Designing a minibinder against a mycobacterial oxidoreductase

A methionine on one of the target's helices offered a flexible, oily side chain for a binder to lean on, close to a strand whose backbone was available for pairing. The target was a segment of an SDR family NAD(P)-dependent oxidoreductase from Mycobacterium.

Target sequence: MKGVCVITGGVGGMGFATASIVGREQFVVVSDISEQRLASGVAELRRQGIDCEGVVCDITDSDSASRLIGESNQHGTVTSVVHTAGVSPSMGDAERASCA

Starting binder, 93 residues: MSAPVIVAYFRDPGGREAALVLVGESAEKSAAILIAMLIEASPPDRLVLEEESPNRLRLRPADSDTSMDIYASPEGIENVRRAIERYIREERR

The two are predicted to dock like this:
């Protein structure tokens, strides 16, 4: 039975590339704070044949993060987590706070 | 410690910075993910892997100022180093 990989920090660029790789062998839960970006990313991943679900989540909110893990466990055992965070020239300002 | 942890920092000269934390992924999948991030940002003909310390690797395109620093335990570093080298060899075929 395949495990579940949870990918946080968004479904753009890095999150999408990660999902495309791990989704070849695992169910993927991708999360993003933007519902529109999430819907677009999930649709494209599914067109590639990847078994995935999108969950809108603000990872800086502990209740939202708890719901993400809970929803992910509905698809199997969460065996890995990939957190991605991209920033313009200063990674430290807003994204460092959200990565804490 | 039951799950491997890898932390990677990506930096390019265009001012983009990114971080990646991999928890519980195999060394082989971790290598694929890290290489894919670097290739997407700057698709190179050749990648260079440099051992900085027992806990740190650097992965970069040979002809670019883009770089990725990879941090893990000494055992994690050894495992991911071998996986990256294998992946690079297979990608060049």
């Amino acid at each position: 039975m395949k495990g579940v990989c949870v990918i946080t920090g968004g479904v753009g660029g890095m999150g999408f590339a990660t999902a495309s790789i791990v989704g070849r062998e695992q169910f993927v839960v991708v999360s993003d704070i933007s519902e529109q970006r999430l819907a677009s990313g999930v649709a494209e991943l599914r067109r590639q044949g990847i078994d995935c679900e999108g969950v809108v989540c603000d990872i800086t909110d502990s209740d939202s993060a708890s719901r993400l893990i809970g929803e992910s466990n509905q698809h199997g055992t969460v065996t890995s987590v990939v957190h991605t965070a991209g920033v313009s020239p200063s990674m430290g300002d807003a994204e460092r706070a959200s990565c804490a | 410690m039951s799950a491997p942890v890898i932390v990677a920092y990506f930096r390019d000269p265009g001012g983009r910075e990114a971080a990646l934390v991999l928890v519980g992924e195999s060394a082989e999948k971790s290598a694929a993910i890290l290489i894919a991030m670097l290739i997407e940002a700057s698709p190179p003909d050749r990648l260079v892997l440099e051992e900085e310390s027992p806990n740190r690797l650097r992965l970069r395109p040979a002809d670019s100022d883009t770089s990725m620093d990879i941090y893990a335990s000494p055992e994690g570093i050894e495992n991911v180093r071998r996986a990256i080298e294998r992946y690079i060899r297979e990608e060049r075929r």

All structures and binding outcomes here were computed, and none came from an experiment.

At the start, the binder's second strand paired with the target's V81, H83, A85 and V87, its first helix lay against the target's T18, I21 and V22, and both touched that methionine, M14. Each variant made one or more swaps in the binder and was compared with the working design, the best one so far.

1. L20I was predicted to be damaging. The binder's L20, on the pairing strand, had rested against the target's V82 and T84, but the variant could not be placed reliably. Isoleucine branches closer to the backbone, so shape may have mattered here as much as oiliness.

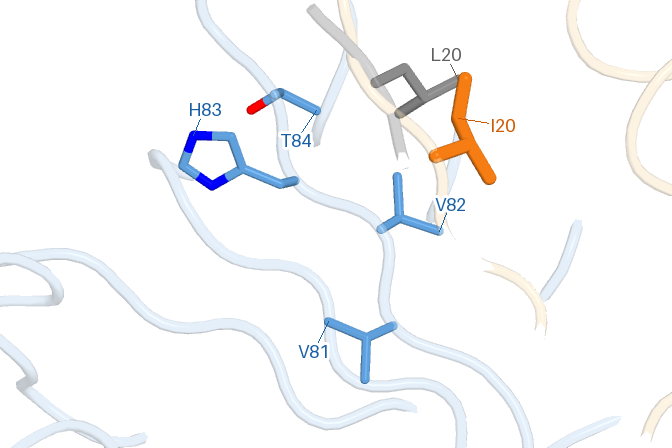
L20I beside target residues V81 to T84, with the old side chain gray, the new one orange and the target's residues blue. These views use one predicted model apiece and draw its polar contacts as dashes; the text follows the consensus of the predictions, so the two can differ.

2. With E17D and L20I together, computed binding went down. The binder's E17 had shared a backbone hydrogen bond with the target's V87, but again no trustworthy pose emerged. Since L20I had been damaging alone, the shorter acid's own effect remained unknown.

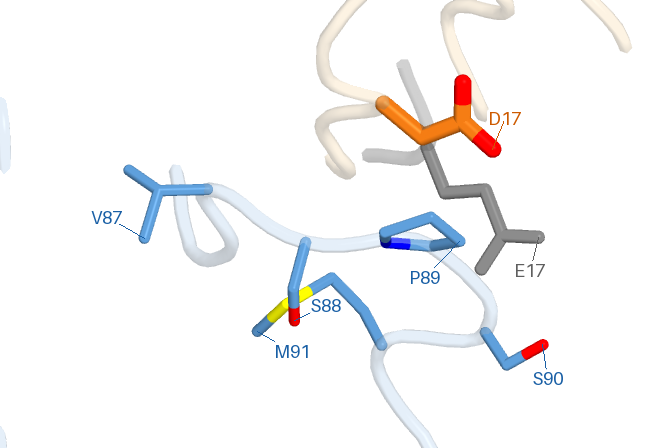
E17D beside target residues V87 to M91.

3. G15M with I33L was predicted to be damaging. The binder's G15 had grazed the target's V87 to P89 loop, while its helical I33 had sat against T18, I21 and V22. With the new pose uncertain, neither the added bulk nor the altered branching could be singled out.

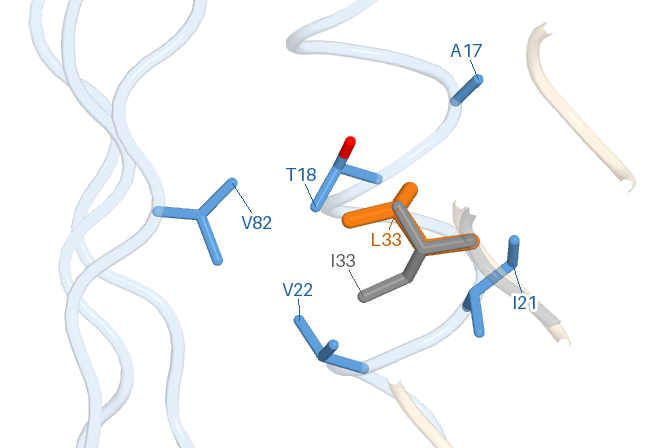
I33L, laid onto the earlier design's pose, near target residues A17, T18, I21, V22 and V82.

4. V5R and A18S sent computed binding up. On the binder's first strand, arginine reached the target's A100, where valine had made no lasting contact. Serine kept alanine's contact with the target's M14, and the binder's V21 settled against H83. Either swap might have helped, and both entered the working design.

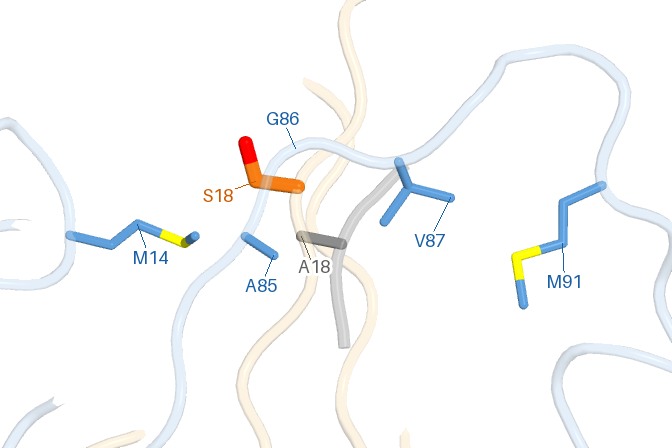
A18S near target residues M14, A85, G86, V87 and M91.

5. E25L was predicted to be advantageous and was carried forward. This binder loop residue gave up its hydrogen bond to the target's S80 but still lay against it, while the binder's helix lost contacts with V22 and I21. With the target's C5, V22 and V82 nearby, an oily side chain plausibly suited the spot better than a charge.

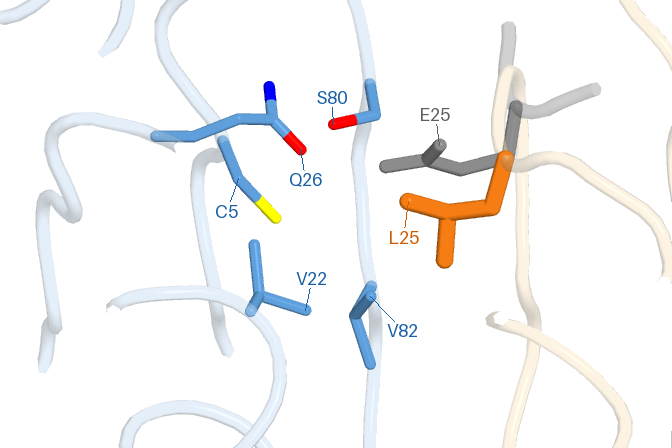
E25L among target residues C5, V22, Q26, S80 and V82.

6. E40Q left computed binding about level and was not kept. Both side chains, on the binder's first helix, only brushed the target's G13 and A17, suggesting that the charge mattered little there.

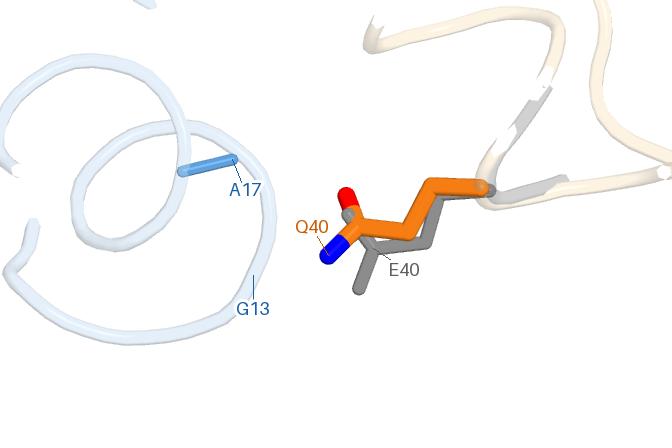
E40Q near target residues G13 and A17.

7. R5N with M37Q was predicted to be tolerated, but the working design stayed as it was. Asparagine lost arginine's light touch on the target's C99 and A100. On the binder's helix, glutamine held the target's M14 but let go of A17, while the binder's L20 gained contact with M14. Neither original side chain appeared essential.

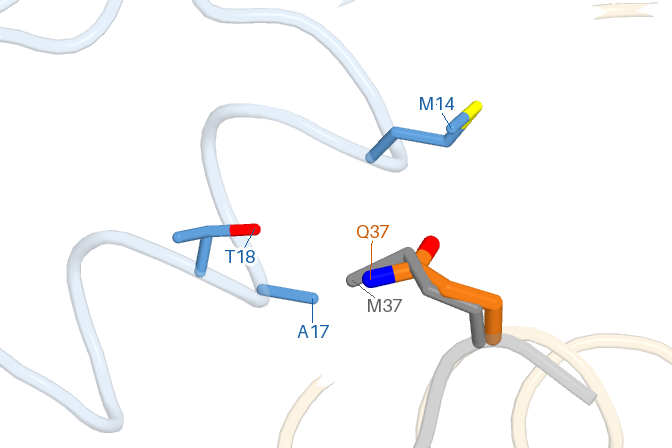
M37Q near target residues M14, A17 and T18.

8. Computed binding went down with L22A and L25M. The binder's two leucines had pressed against the target's V82 and S80 respectively, and their replacements only skimmed that surface. Looser packing was a likely cause, unrescued by a hydrogen bond from the binder's K29 to the target's Q26, though the swaps could not be separated.

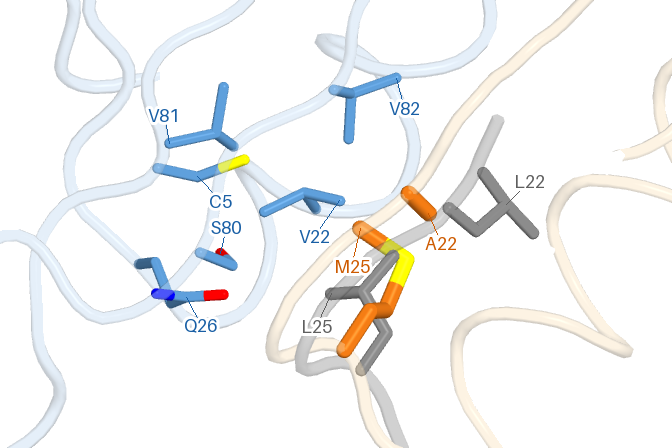
L22A and L25M near target residues C5, V22, Q26, S80, V81 and V82.

9. G24Q was predicted to be damaging. The binder's G24, just past the pairing strand, had hardly touched the target's T79 and S80. Glutamine made firmer contact with S80, and the binder's Y71 gained a hydrogen bond to D93. These gains did not explain the decline; perhaps the loop needed glycine's backbone freedom.

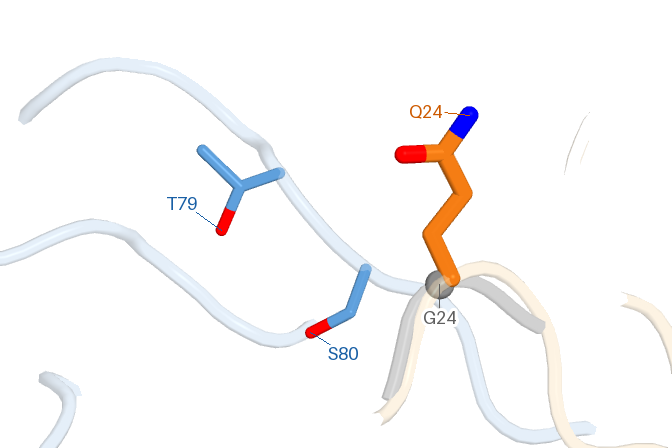
G24Q beside target residues T79 and S80.

10. A36T made little difference to computed binding and was set aside. Threonine on the binder's helix leaned on the target's I21, which alanine had only grazed, but the closer fit brought no clear benefit.

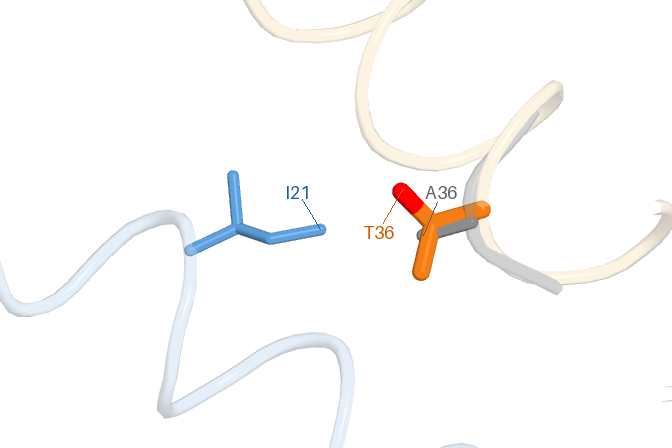
A36T beside target residue I21.

11. R5Q with V23I was predicted to be tolerated and was not adopted. Glutamine replaced arginine's light contact with a hydrogen bond to the backbone of the target's C99. Isoleucine preserved the strand pairing with the target's V81 and added side-chain contact. Both positions seemed to allow some variety.

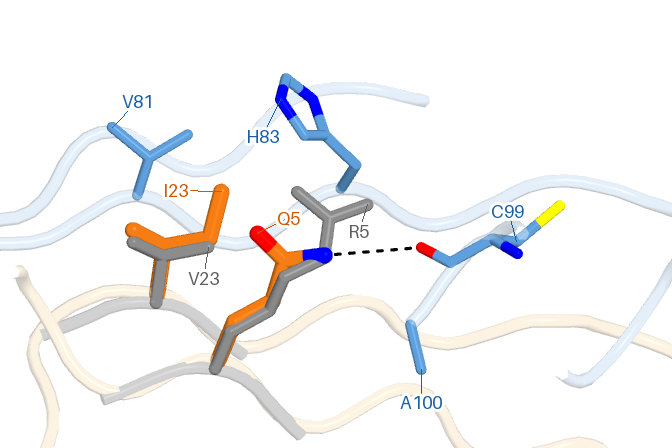
V23I and R5Q near target residues V81, H83, C99 and A100.

12. L22E sent computed binding sharply down. Leucine on the binder's pairing strand had covered the target's V82, and with glutamate no dependable pose was found. Burying a charge against valine is costly, and the earlier decline involving alanine also fitted a need for oily bulk here.

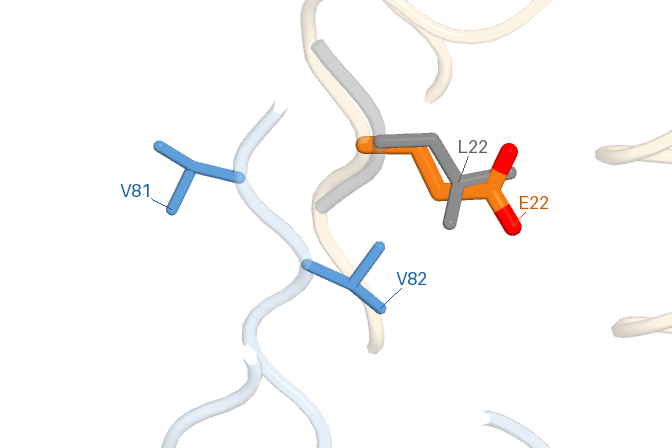
L22E beside target residues V81 and V82.

13. A19L and L25I were predicted to be tolerated together, leaving the working design unchanged. The binder's position 19 kept its backbone bond to the target's A85, and isoleucine reached V82 as well as S80. Contacts with the target's T84, V87 and R96 were lost, possibly offsetting that gain.

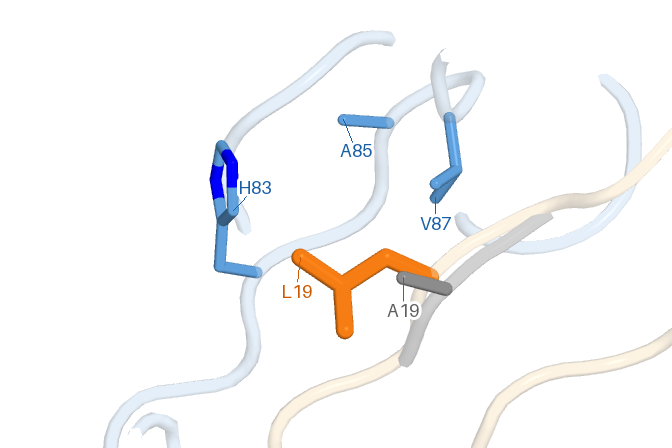
A19L near target residues H83, A85 and V87.

14. Computed binding held roughly steady with A72Q, which was not kept. Glutamine on this binder loop just reached the target's A100, where alanine had no consistent contact. The binder's R11 also no longer sat close to the like-charged target R96, to no evident advantage.

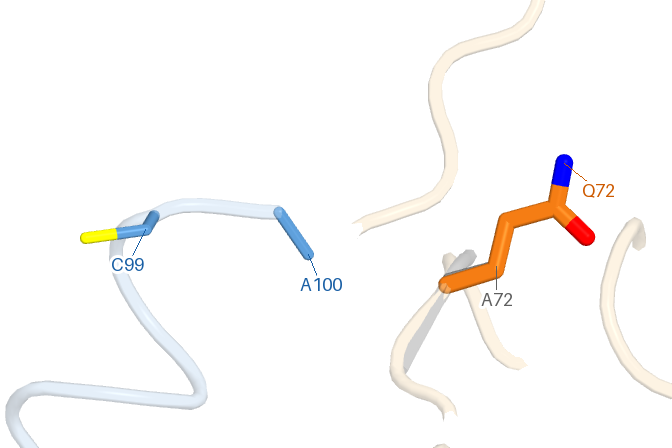
A72Q near target residues C99 and A100.

15. G24T was predicted to be severely damaging. Like glycine, threonine only skimmed the target's T79 and S80, but contacts shifted around it. The binder's L25 traded S80 for T79, its L20 left T84, and its helix lost T18 while gaining contacts at I21 and V22. As with glutamine, a less pliable loop may have been the problem.

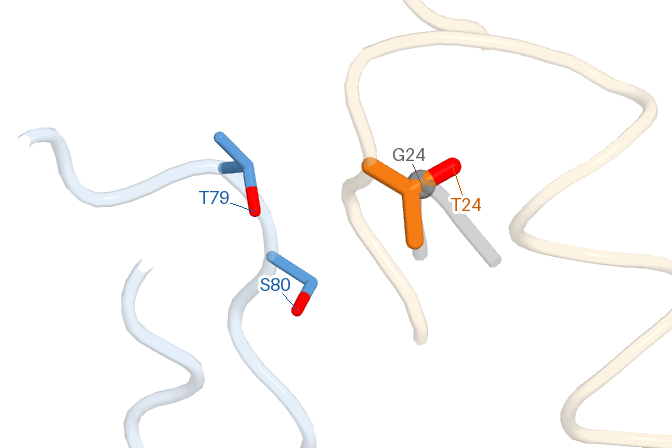
G24T beside target residues T79 and S80.

16. With K29F, computed binding went down. Lysine on the binder's helix had formed a salt bridge with the target's E25. Phenylalanine lay against that glutamate and the target's I21, but the added packing apparently could not replace the charge pairing.

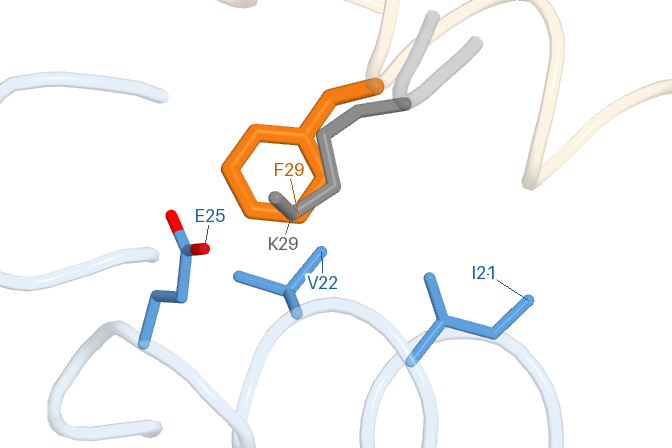
K29F near target residues I21, V22 and E25.

17. M1S was predicted to be advantageous and joined the working design. Neither residue at the binder's N-terminus touched the target consistently, so the contacts offered no explanation.

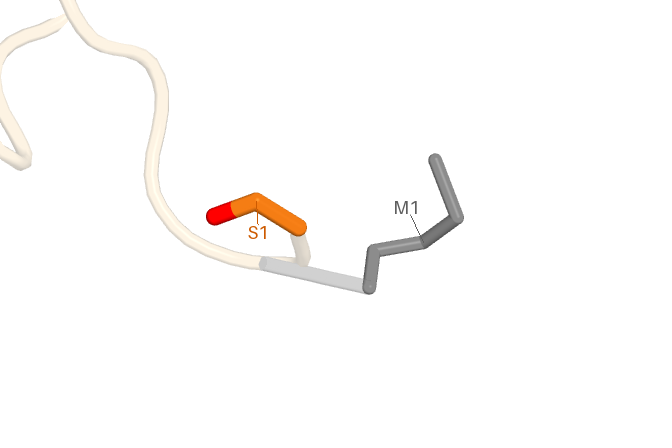
M1S, with the old binder laid onto the new pose and no target residue close enough to draw.

18. S18I with A19M raised computed binding, and both were kept. Isoleucine took over serine's contact with the target's M14, and methionine retained the backbone bond to A85. The binder's K29 gained packing against the target's E25, while contacts with T84 and H83 loosened. An oilier partner for M14 may have helped, but neither swap was tested alone.

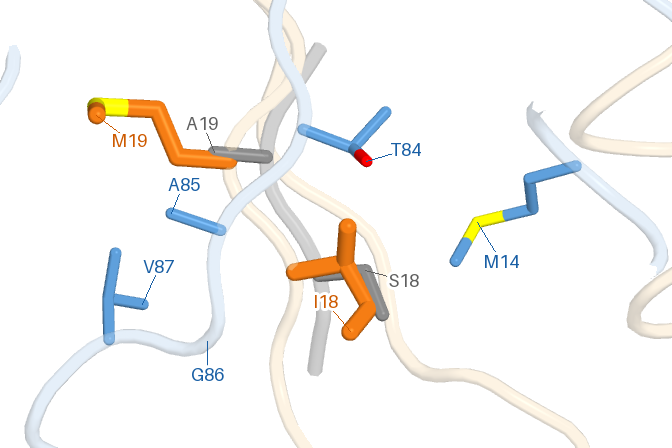
S18I and A19M near target residues M14 and T84 to V87.

That variant was the best overall. It differed from the start by M1S, V5R, A18I, A19M and E25L, with far better predicted binding and a confidently modelled interface.

Final binder: SSAPRIVAYFRDPGGREIMLVLVGLSAEKSAAILIAMLIEASPPDRLVLEEESPNRLRLRPADSDTSMDIYASPEGIENVRRAIERYIREERR

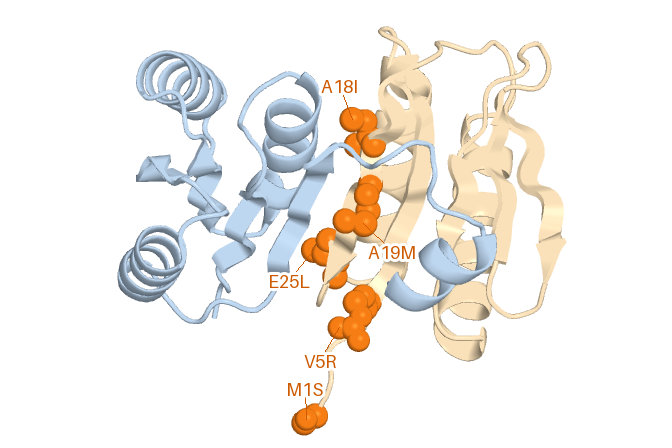
The whole final complex, with the target pale blue, the binder pale orange and the side chains that differ from the start as orange spheres.

The predictions favored a binder built on strand pairing, with its positions 17, 19, 21 and 23 hydrogen bonded to the backbone of the target's V87, A85, H83 and V81. Side chains could vary at 19 and 23, whereas leucine was preferred at 20 and, over the target's V82, at 22. The following loop did best with glycine at 24 and an oily residue such as leucine at 25, against the target's S80.

In the final model, the binder's F10, I18 and M37 gathered around the target's M14, its I33 covered T18 and I21, and its K29 supplied a positive charge for the target's E25. Toward the target's C-terminus, the binder's R5, V7, Y9 and Y71 added packing, while its E17 and R56 formed salt bridges with the target's R96 and D93. Several of those contacts were never probed by a swap.

The predictions argued against a charge at binder position 22, isoleucine at 20, replacing the glycine at 24, and trading the lysine at 29 for an aromatic ring. Extra contact at the margins, as at 36 and 72, earned no clear gain in computed binding.